Engineer: The target is AlkB, an alpha-ketoglutarate-dependent dioxygenase from Gammaproteobacteria. The site is a largely helical face with neighbouring loops and the N-terminal stretch, and the binder is a 120-residue nanobody.

Target: MSQKDLFIFGDVPLQSVELIELEDGEILWVRHFYDEDMAQQLYSRLQEEIPWRQDSIRIAGKMVPIPRLQAWFGDPGMVYTYSGLTLDPQPWNDTLQHIKQQIEDYSDTHFNSLLANLYRDQQDSVGWHADNEPELGQNPVIASLSLGSERTFQLKHRQHPERKLDLDLQSGDLLIMKGALQHHWQHQIPKRRQPCKPRINLTFRRIIEAGQPNCDA

Starting nanobody: EVQLVESGGGLVQAGGSLRLSCAASGFSISDYTFDWYRQAPGKQRVVVASILSDGFMFYSNSVKGRFTISRDNAKNTVYLQMNSLKPEDTAVYYCAARPRNSFRLRGGYWGQGTQVTVSS

Modelled complex:
């Protein structure tokens, strides 16, 4: 039995692992990777520890604030650029390092960077995009941990937009996205009509030289 | 050589207490994060308590308020104090250690486990 089959945190009887196979990638959805109580403890600590800020990106020649708060962490020199915004990494703290190590053990994948997002309420969102920036290389493995309020994570295929998938991510849920998924699918967190409480998302990535394969041997 | 050795398990009646020890050798625990896991018969192995290198502690719902994780750097040992034990706590208990700088080490270090049996 592999160690990753045994990394189920907390004593929650409804914990489950779902593999979603797509033509050009796969998603492993680990429900309650952290149980509700552990997820709440992590949420509360990270809400205070992370220096949340609202960045702006260029849209149609204007600088527009993004509809969420974020912070970028990583090894020294792990600079990330998206939508005209360049982020210099903050050093890891003990909480984030611990979470990263548990996810690395589970996924058998090394990560050197993290984009943390805080969706403050139902009006915060992220639009359709993929994690396919040059510094992520080919076939990146992306680990996404959800803490706090439930939000719908939507995916659609770029060439076949009728191919859609909605995942209602709960506190403590972990997604591992692999294969060519970031090259053929987009994802978003849409605004909601109904009020909701804040959500933290931790997206772990591996920054490499552009164009290189980005999966562990 | 890195080793983790659990001890302190045994048979105890419901309502009783046990203290598990996880003795580390080959490294200093002060730079490590530790987890206690348990695996009940026929169930998956789950984490019940964690202590980060800075001393911050996390507990699963099932043990919060009854179990306390701690470390003693002078003895190079991590403990799990288990109070108000219930039959549902019956399991093999494992400790696991992960360094702060884990970029070269995957999976962490694991002990062989210690049995805890709680009789009603």
């Amino acid at each position: 039995m592999s160690q990753k089959d045994l990394f189920i945190f907390g004593d929650v009887p409804l914990q489950s692992v779902e593999l979603i196979e797509l033509e050009d990638g796969e998603i492993l959805w680990v429900r309650h990777f952290y149980d509700e109580d552990m997820a709440q403890q992590l949420y509360s600590r990270l809400q205070e520890e992370i220096p949340w800020r609202q960045d702006s990106i260029r849209i149609a020649g204007k600088m527009v604030p993004i509809p969420r708060l974020q912070a970028w962490f990583g090894d020294p020199g792990m600079v990330y650029t998206y939508s005209g915004l360049t982020l210099d990494p903050q050093p890891w703290n003990d909480t984030l390092q611990h979470i990263k190590q548990q996810i690395e053990d589970y996924s058998d994948t090394h990560f050197n960077s993290l984009l943390a997002n805080l969706y403050r309420d139902q009006q915060d969102s992220v639009g359709w995009h993929a994690d396919n920036e040059p510094e992520l290389g080919q076939n990146p493995v992306i680990a996404s941990l959800s803490l706090g309020s439930e939000r719908t994570f939507q995916l659609k295929h770029r060439q076949h937009p009728e191919r859609k998938l909605d995942l209602d991510l709960q506190s403590g849920d972990l997604l591992i996205m692999k294969g060519a998924l970031q090259h053929h699918w987009q994802h978003q967190i849409p605004k909601r009509r109904q009020p909701c409480k804040p959500r933290i998302n931790l997206t772990f990535r591996r920054i490499i030289e552009a164009g290189q394969p980005n999966c562990d041997a | 050589e890195v080793q983790l050795v659990e001890s302190g398990g045994g048979l105890v009646q419901a309502g009783g207490s046990l203290r598990l020890s996880c003795a580390a050798s080959g490294f200093s625990i002060s730079d490590y994060t530790f987890d206690w896991y348990r695996q009940a018969p026929g169930k998956q192995r789950v984490v019940v308590a964690s202590i980060l290198s800075d001393g911050f502690m996390f507990y699963s719902n099932s043990v919060k308020g009854r179990f306390t994780i701690s470390r003693d750097n002078a003895k190079n040992t991590v403990y799990l104090q288990m109070n108000s034990l219930k039959p549902e706590d019956t399991a093999v208990y494992y400790c696991a250690a992960r360094p702060r700088n884990s970029f070269r080490l995957r999976g962490g270090y694991w002990g062989q486990g210690t049995q805890v049996t709680v009789s009603s």

Analyst: All structures and effects on binding here are a prediction model's presumably sensible guesses, not measurements. Numbering is sequential along each chain, without an antibody scheme. Each round mutates the parent sequence, the best design so far.

Engineer: Would F56Q, in CDR2, outcompete the starting nanobody?

Analyst: No, it is predicted to lose, so F56 stays. Neither version has a reliable pose, so contacts cannot explain why.

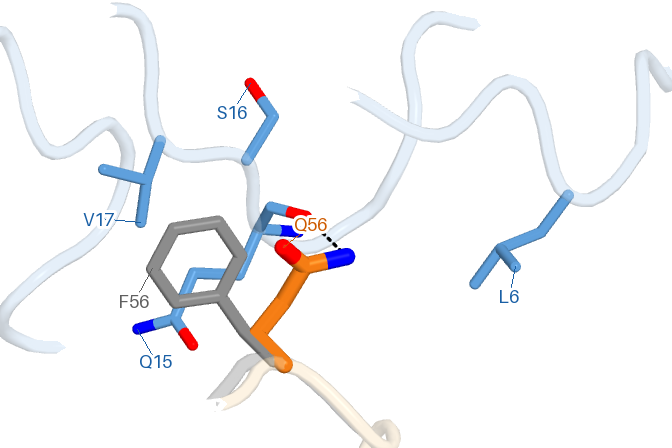
F56Q near target L6, Q15, S16 and V17, with the old binder laid onto the new pose (old side chain gray, new orange, target blue). The close-ups each come from a single predicted structure, whose polar contacts are dashed; some don't hold up in repeat predictions, and the text doesn't count them.

Engineer: True or false: F56M makes a weaker binder.

Analyst: True, as predicted, and it is dropped. Methionine is hydrophobic but lacks the ring; with both poses uncertain, the cause remains open.

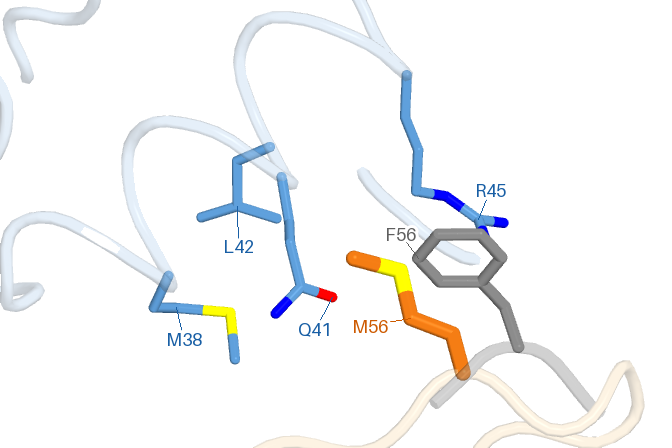
F56M with target M38, Q41, L42 and R45.

Engineer: Is F103H, in CDR3, worse at binding than the parent sequence?

Analyst: No, it is predicted to be far better, and is carried forward. The previously unsettled binder gains a credible pose, with H103 against target H110. A smaller, polar ring may suit this loop better.

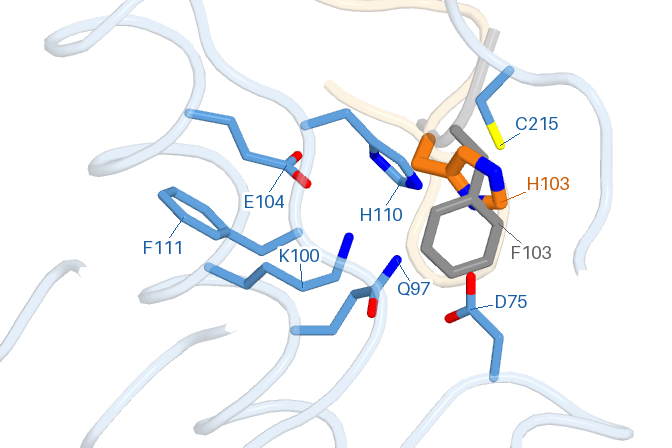
F103H with target residues including D75, E104 and H110.

Engineer: Does F56Y favour or disfavour binding?

Analyst: It strongly disfavours predicted binding, so F56 remains. Phenylalanine rests against target R45, whereas tyrosine leaves no dependable pose. Perhaps the added hydroxyl fits poorly; together with the glutamine and methionine results, this suggests a preference for a plain aromatic ring.

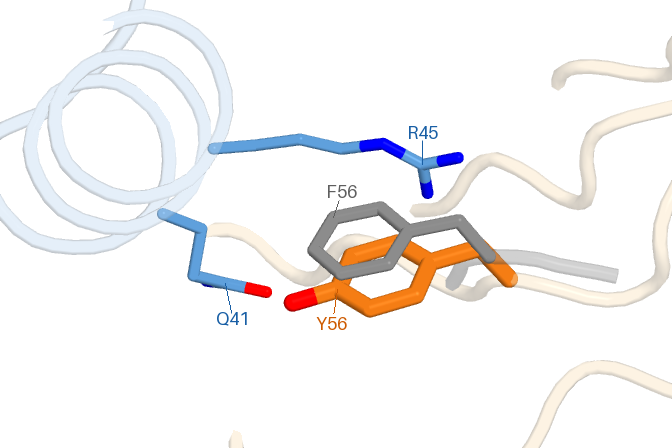
F56Y with target Q41 and R45.

Engineer: Say we put T33H into CDR1. Gain, loss or no real change?

Analyst: No real change is predicted, and it is not kept. Threonine touches target H98; histidine also reaches target D94, apparently without net benefit.

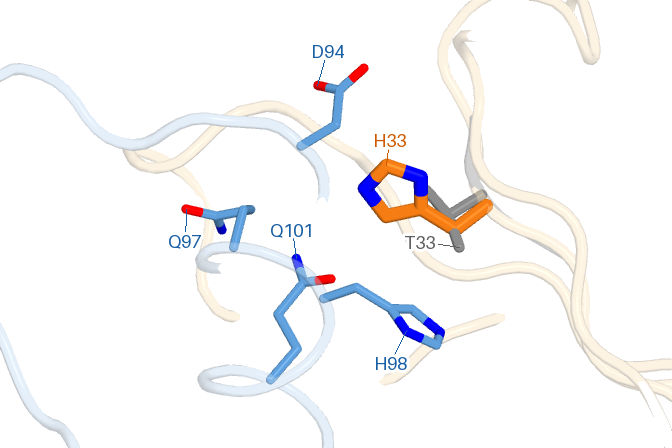
T33H with target D94, Q97, H98 and Q101.

Engineer: Assess whether T33S damages binding.

Analyst: It doesn't; modelled binding improves, and S33 joins the parent sequence. Packing against target H98 gives way to a hydrogen bond with it. Losing the methyl group may let the hydroxyl orient better.

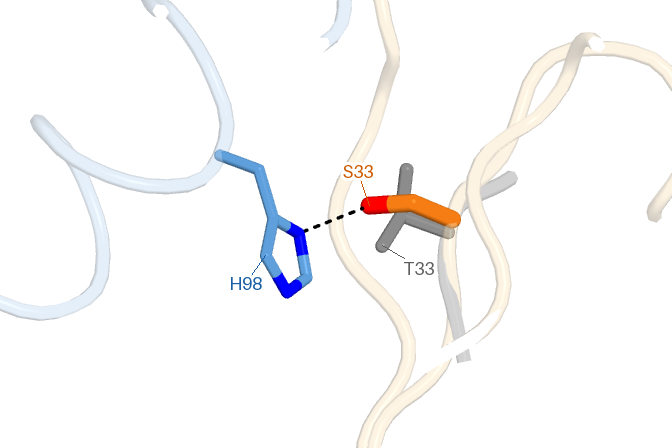
T33S with target H98.

Engineer: Would D35T, in the binder's CDR1, outcompete the parent sequence?

Analyst: No, it is expected to lose badly, so the aspartate stays. It hydrogen-bonds to target H98 and Q102, which threonine only grazes, probably for lack of reach. A new bond from the binder's D54 backbone to target D94 does not compensate.

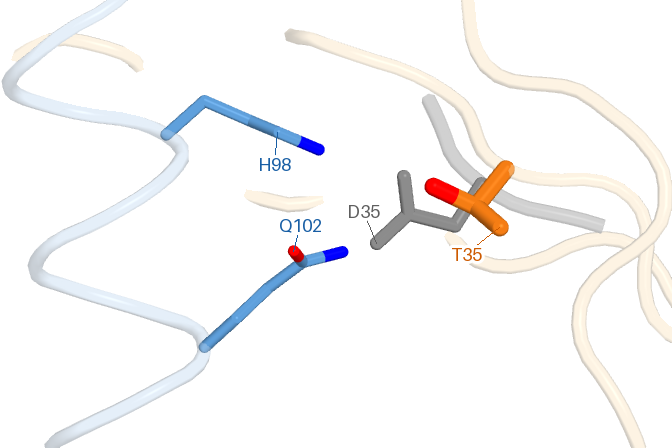
D35T with target H98 and Q102.

Engineer: True or false: H103Y weakens binding.

Analyst: True in the prediction, so H103 is retained. In this parent sequence it packs against and hydrogen-bonds to target D75, while tyrosine lies against target P76. Both phenylalanine and tyrosine trail histidine, suggesting that a compact polar ring fits best.

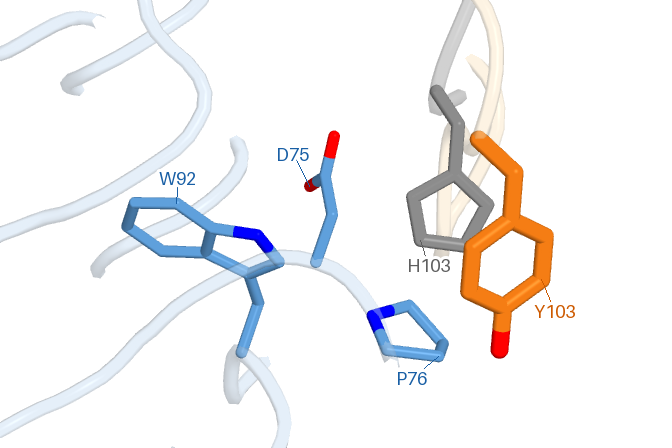
H103Y with target D75, P76 and W92.

Engineer: Is L52S, in CDR2, worse at binding?

Analyst: Yes, far worse by prediction, and it is discarded. Leucine nestles against target D94, T95 and H98, while serine leaves the pose uncertain. It is probably too small and polar to cover that stretch of helix.

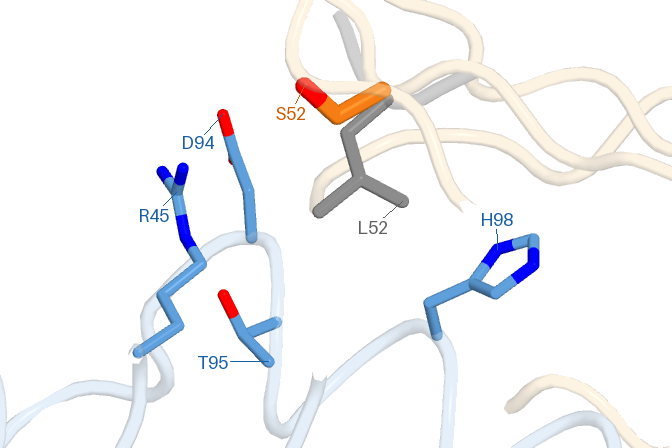
L52S laid onto the earlier pose, with target R45, D94, T95 and H98.

Engineer: Comment on whether M57A, also in CDR2, favours binding.

Analyst: It favours computed binding and is carried forward. Either residue only brushes target Q41, so local contacts don't explain the gain. Elsewhere, binder V46 now meets target G10, which may reflect a small shift in seating.

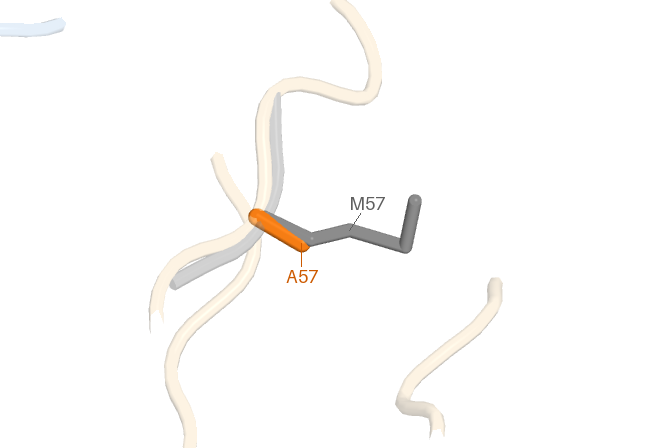
M57A, with no target residue close enough to draw.

Engineer: Suppose CDR2 carries D54N. Gain, loss or neither?

Analyst: A large predicted loss, so D54 stays. Aspartate forms a salt bridge with target R45, despite the like charges of target E49 and D94 nearby. Neutral asparagine yields no trustworthy pose, suggesting that the attraction outweighs the repulsion.

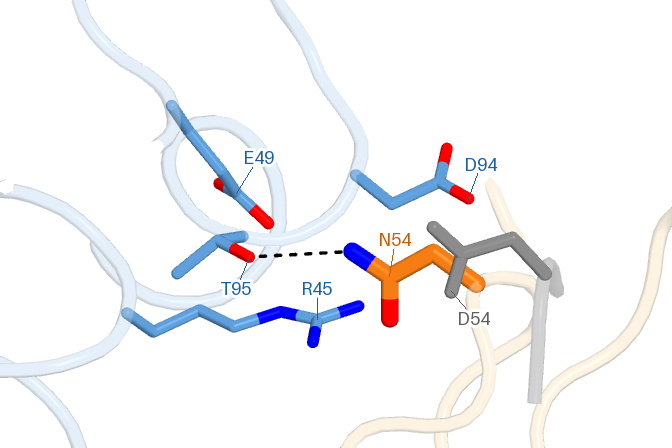
D54N with target R45, E49, D94 and T95.

Engineer: Does R100Q, in CDR3, damage binding?

Analyst: It doesn't; predicted binding is about the same, and the parent sequence stands. Glutamine loses the salt bridge to target D94 but keeps the packing there and the backbone hydrogen bond to target Q97. Binder R106 also loses touch with target Q3. The charge at position 100 seems dispensable.

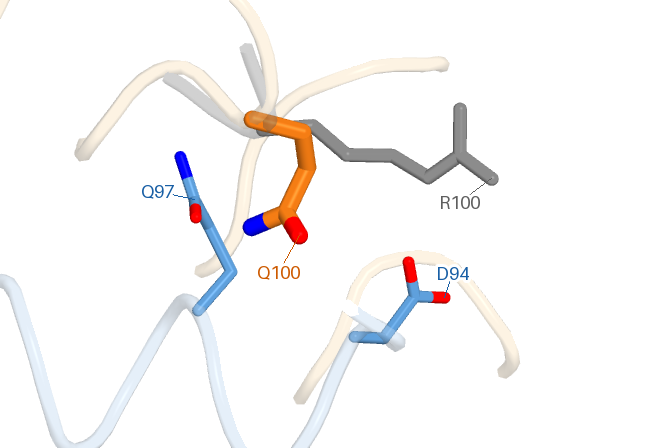
R100Q with target D94 and Q97.

Engineer: Would G108Y, in CDR3, outcompete the parent sequence?

Analyst: Yes, it is predicted to, and Y108 is adopted. Glycine has no steady contact, whereas tyrosine lies against target F7, a plausible aromatic pairing. The backbones of binder R100 and S102 gain hydrogen bonds to target Q101, and that of H103 to target H110. In exchange, binder S33 loses packing against target H98, and binder D35 loses its bonds to target H98 and Q102. The benefit may therefore reflect the whole rearrangement.

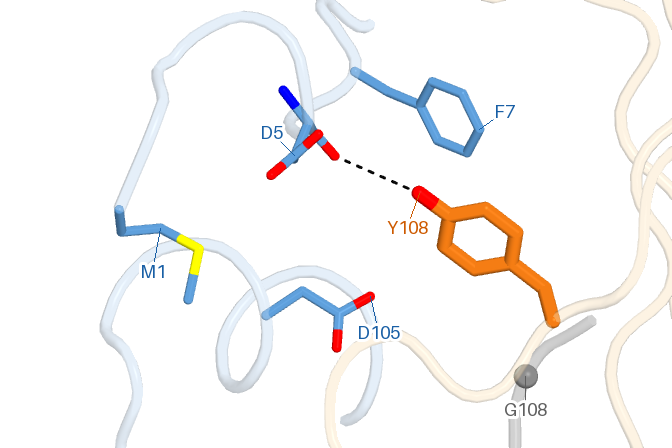
G108Y with target M1, D5, F7 and D105.

Engineer: True or false: R98Y, in CDR3, makes a weaker binder.

Analyst: True, as modelled, so R98 stays. Arginine contacts target Q101 and forms a salt bridge with target D105; tyrosine touches target H98 and Q101 but cannot pair charges. The three backbone bonds just gained disappear, while the binder's S33 and D35 contacts return. The bridge may hold CDR3 in place.

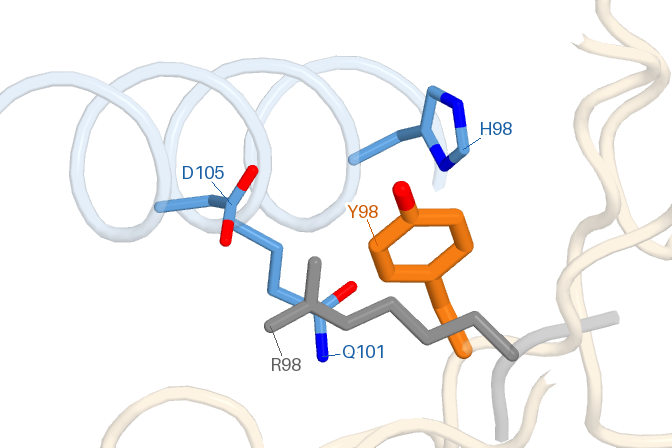
R98Y with target H98, Q101 and D105.

Engineer: Is L52R worse at binding than the parent sequence?

Analyst: Yes, it is predicted to be far worse, and is dropped. Leucine's fit against target D94, T95 and H98 gives way to an unresolved pose. Since serine also fares badly, this spot seems to need a medium-sized hydrophobic side chain.

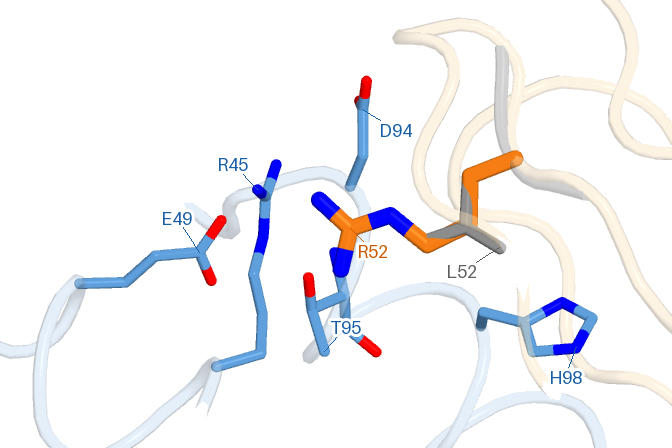
L52R laid onto the earlier pose, with target R45, E49, D94, T95 and H98.

Engineer: Does F58S, in CDR2, favour or disfavour binding?

Analyst: It heavily disfavours predicted binding, so F58 remains. The ring spans target M38, Q41, L42 and H98, and with serine the binder cannot be placed reliably. Serine probably leaves this partly hydrophobic patch unfilled.

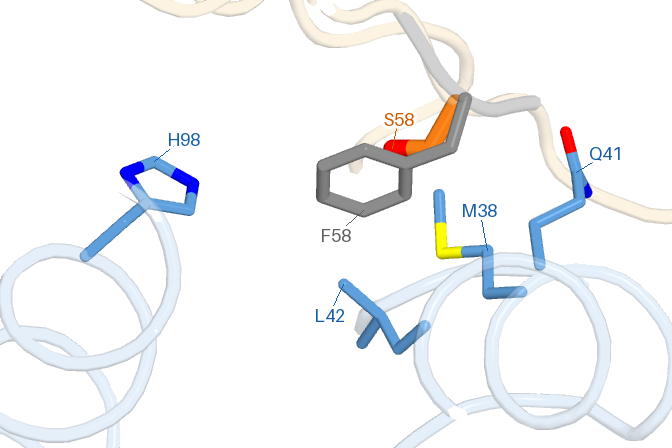
F58S laid onto the earlier pose, with target M38, Q41, L42 and H98.

Engineer: Say we introduce R100T. Gain, loss or no real change?

Analyst: A predicted loss, so R100 is kept. Arginine packs and pairs charges with target D94, and its backbone bonds to target Q97 and Q101; threonine scarcely reaches D94 and Q97. Binder S102 and H103 lose their backbone bonds too, and binder L105 leaves target E104. Glutamine is tolerated in an earlier parent sequence, so threonine's short, branched shape is a likelier cause than the missing charge.

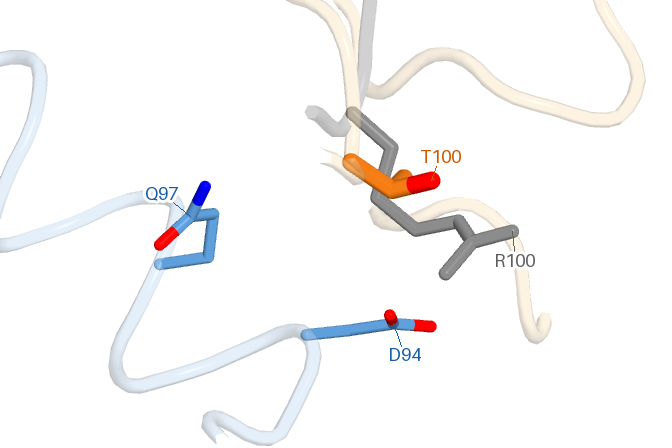
R100T with target D94 and Q97.

Engineer: Which design comes out best overall?

Analyst: The one carrying T33S, M57A, F103H and G108Y. It has a confidently modelled interface and is predicted to bind far better than the start.

Its sequence: EVQLVESGGGLVQAGGSLRLSCAASGFSISDYSFDWYRQAPGKQRVVVASILSDGFAFYSNSVKGRFTISRDNAKNTVYLQMNSLKPEDTAVYYCAARPRNSHRLRGYYWGQGTQVTVSS

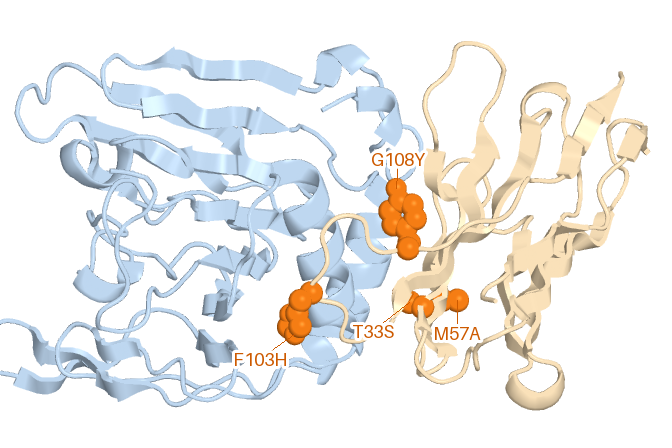
The whole final complex, target pale blue and binder pale orange, with side chains that differ from the start as orange spheres.

Engineer: What does this target want from a binder?

Analyst: In CDR2, the predictions favour hydrophobic L52, F56 and F58 against the helices, acidic D54 opposite target R45, and alanine over methionine at 57. In CDR1, they favour a small hydroxyl at 33 for target H98, and aspartate over threonine at 35, although its hydrogen bonds are absent from the final model.

In CDR3, they favour positive R98 opposite target D105, a long side chain at 100, histidine at 103 and an aromatic ring at 108 against target F7, with backbone bonds to target Q101 and H110. The binder's framework R45 and V47 also pair with the backbone of the target's N-terminal stretch, though no round tests them.

The predictions argue against polar replacements at 52, 56 or 58, neutralising 54, threonine at 35 or 100, and tyrosine at 98 or 103.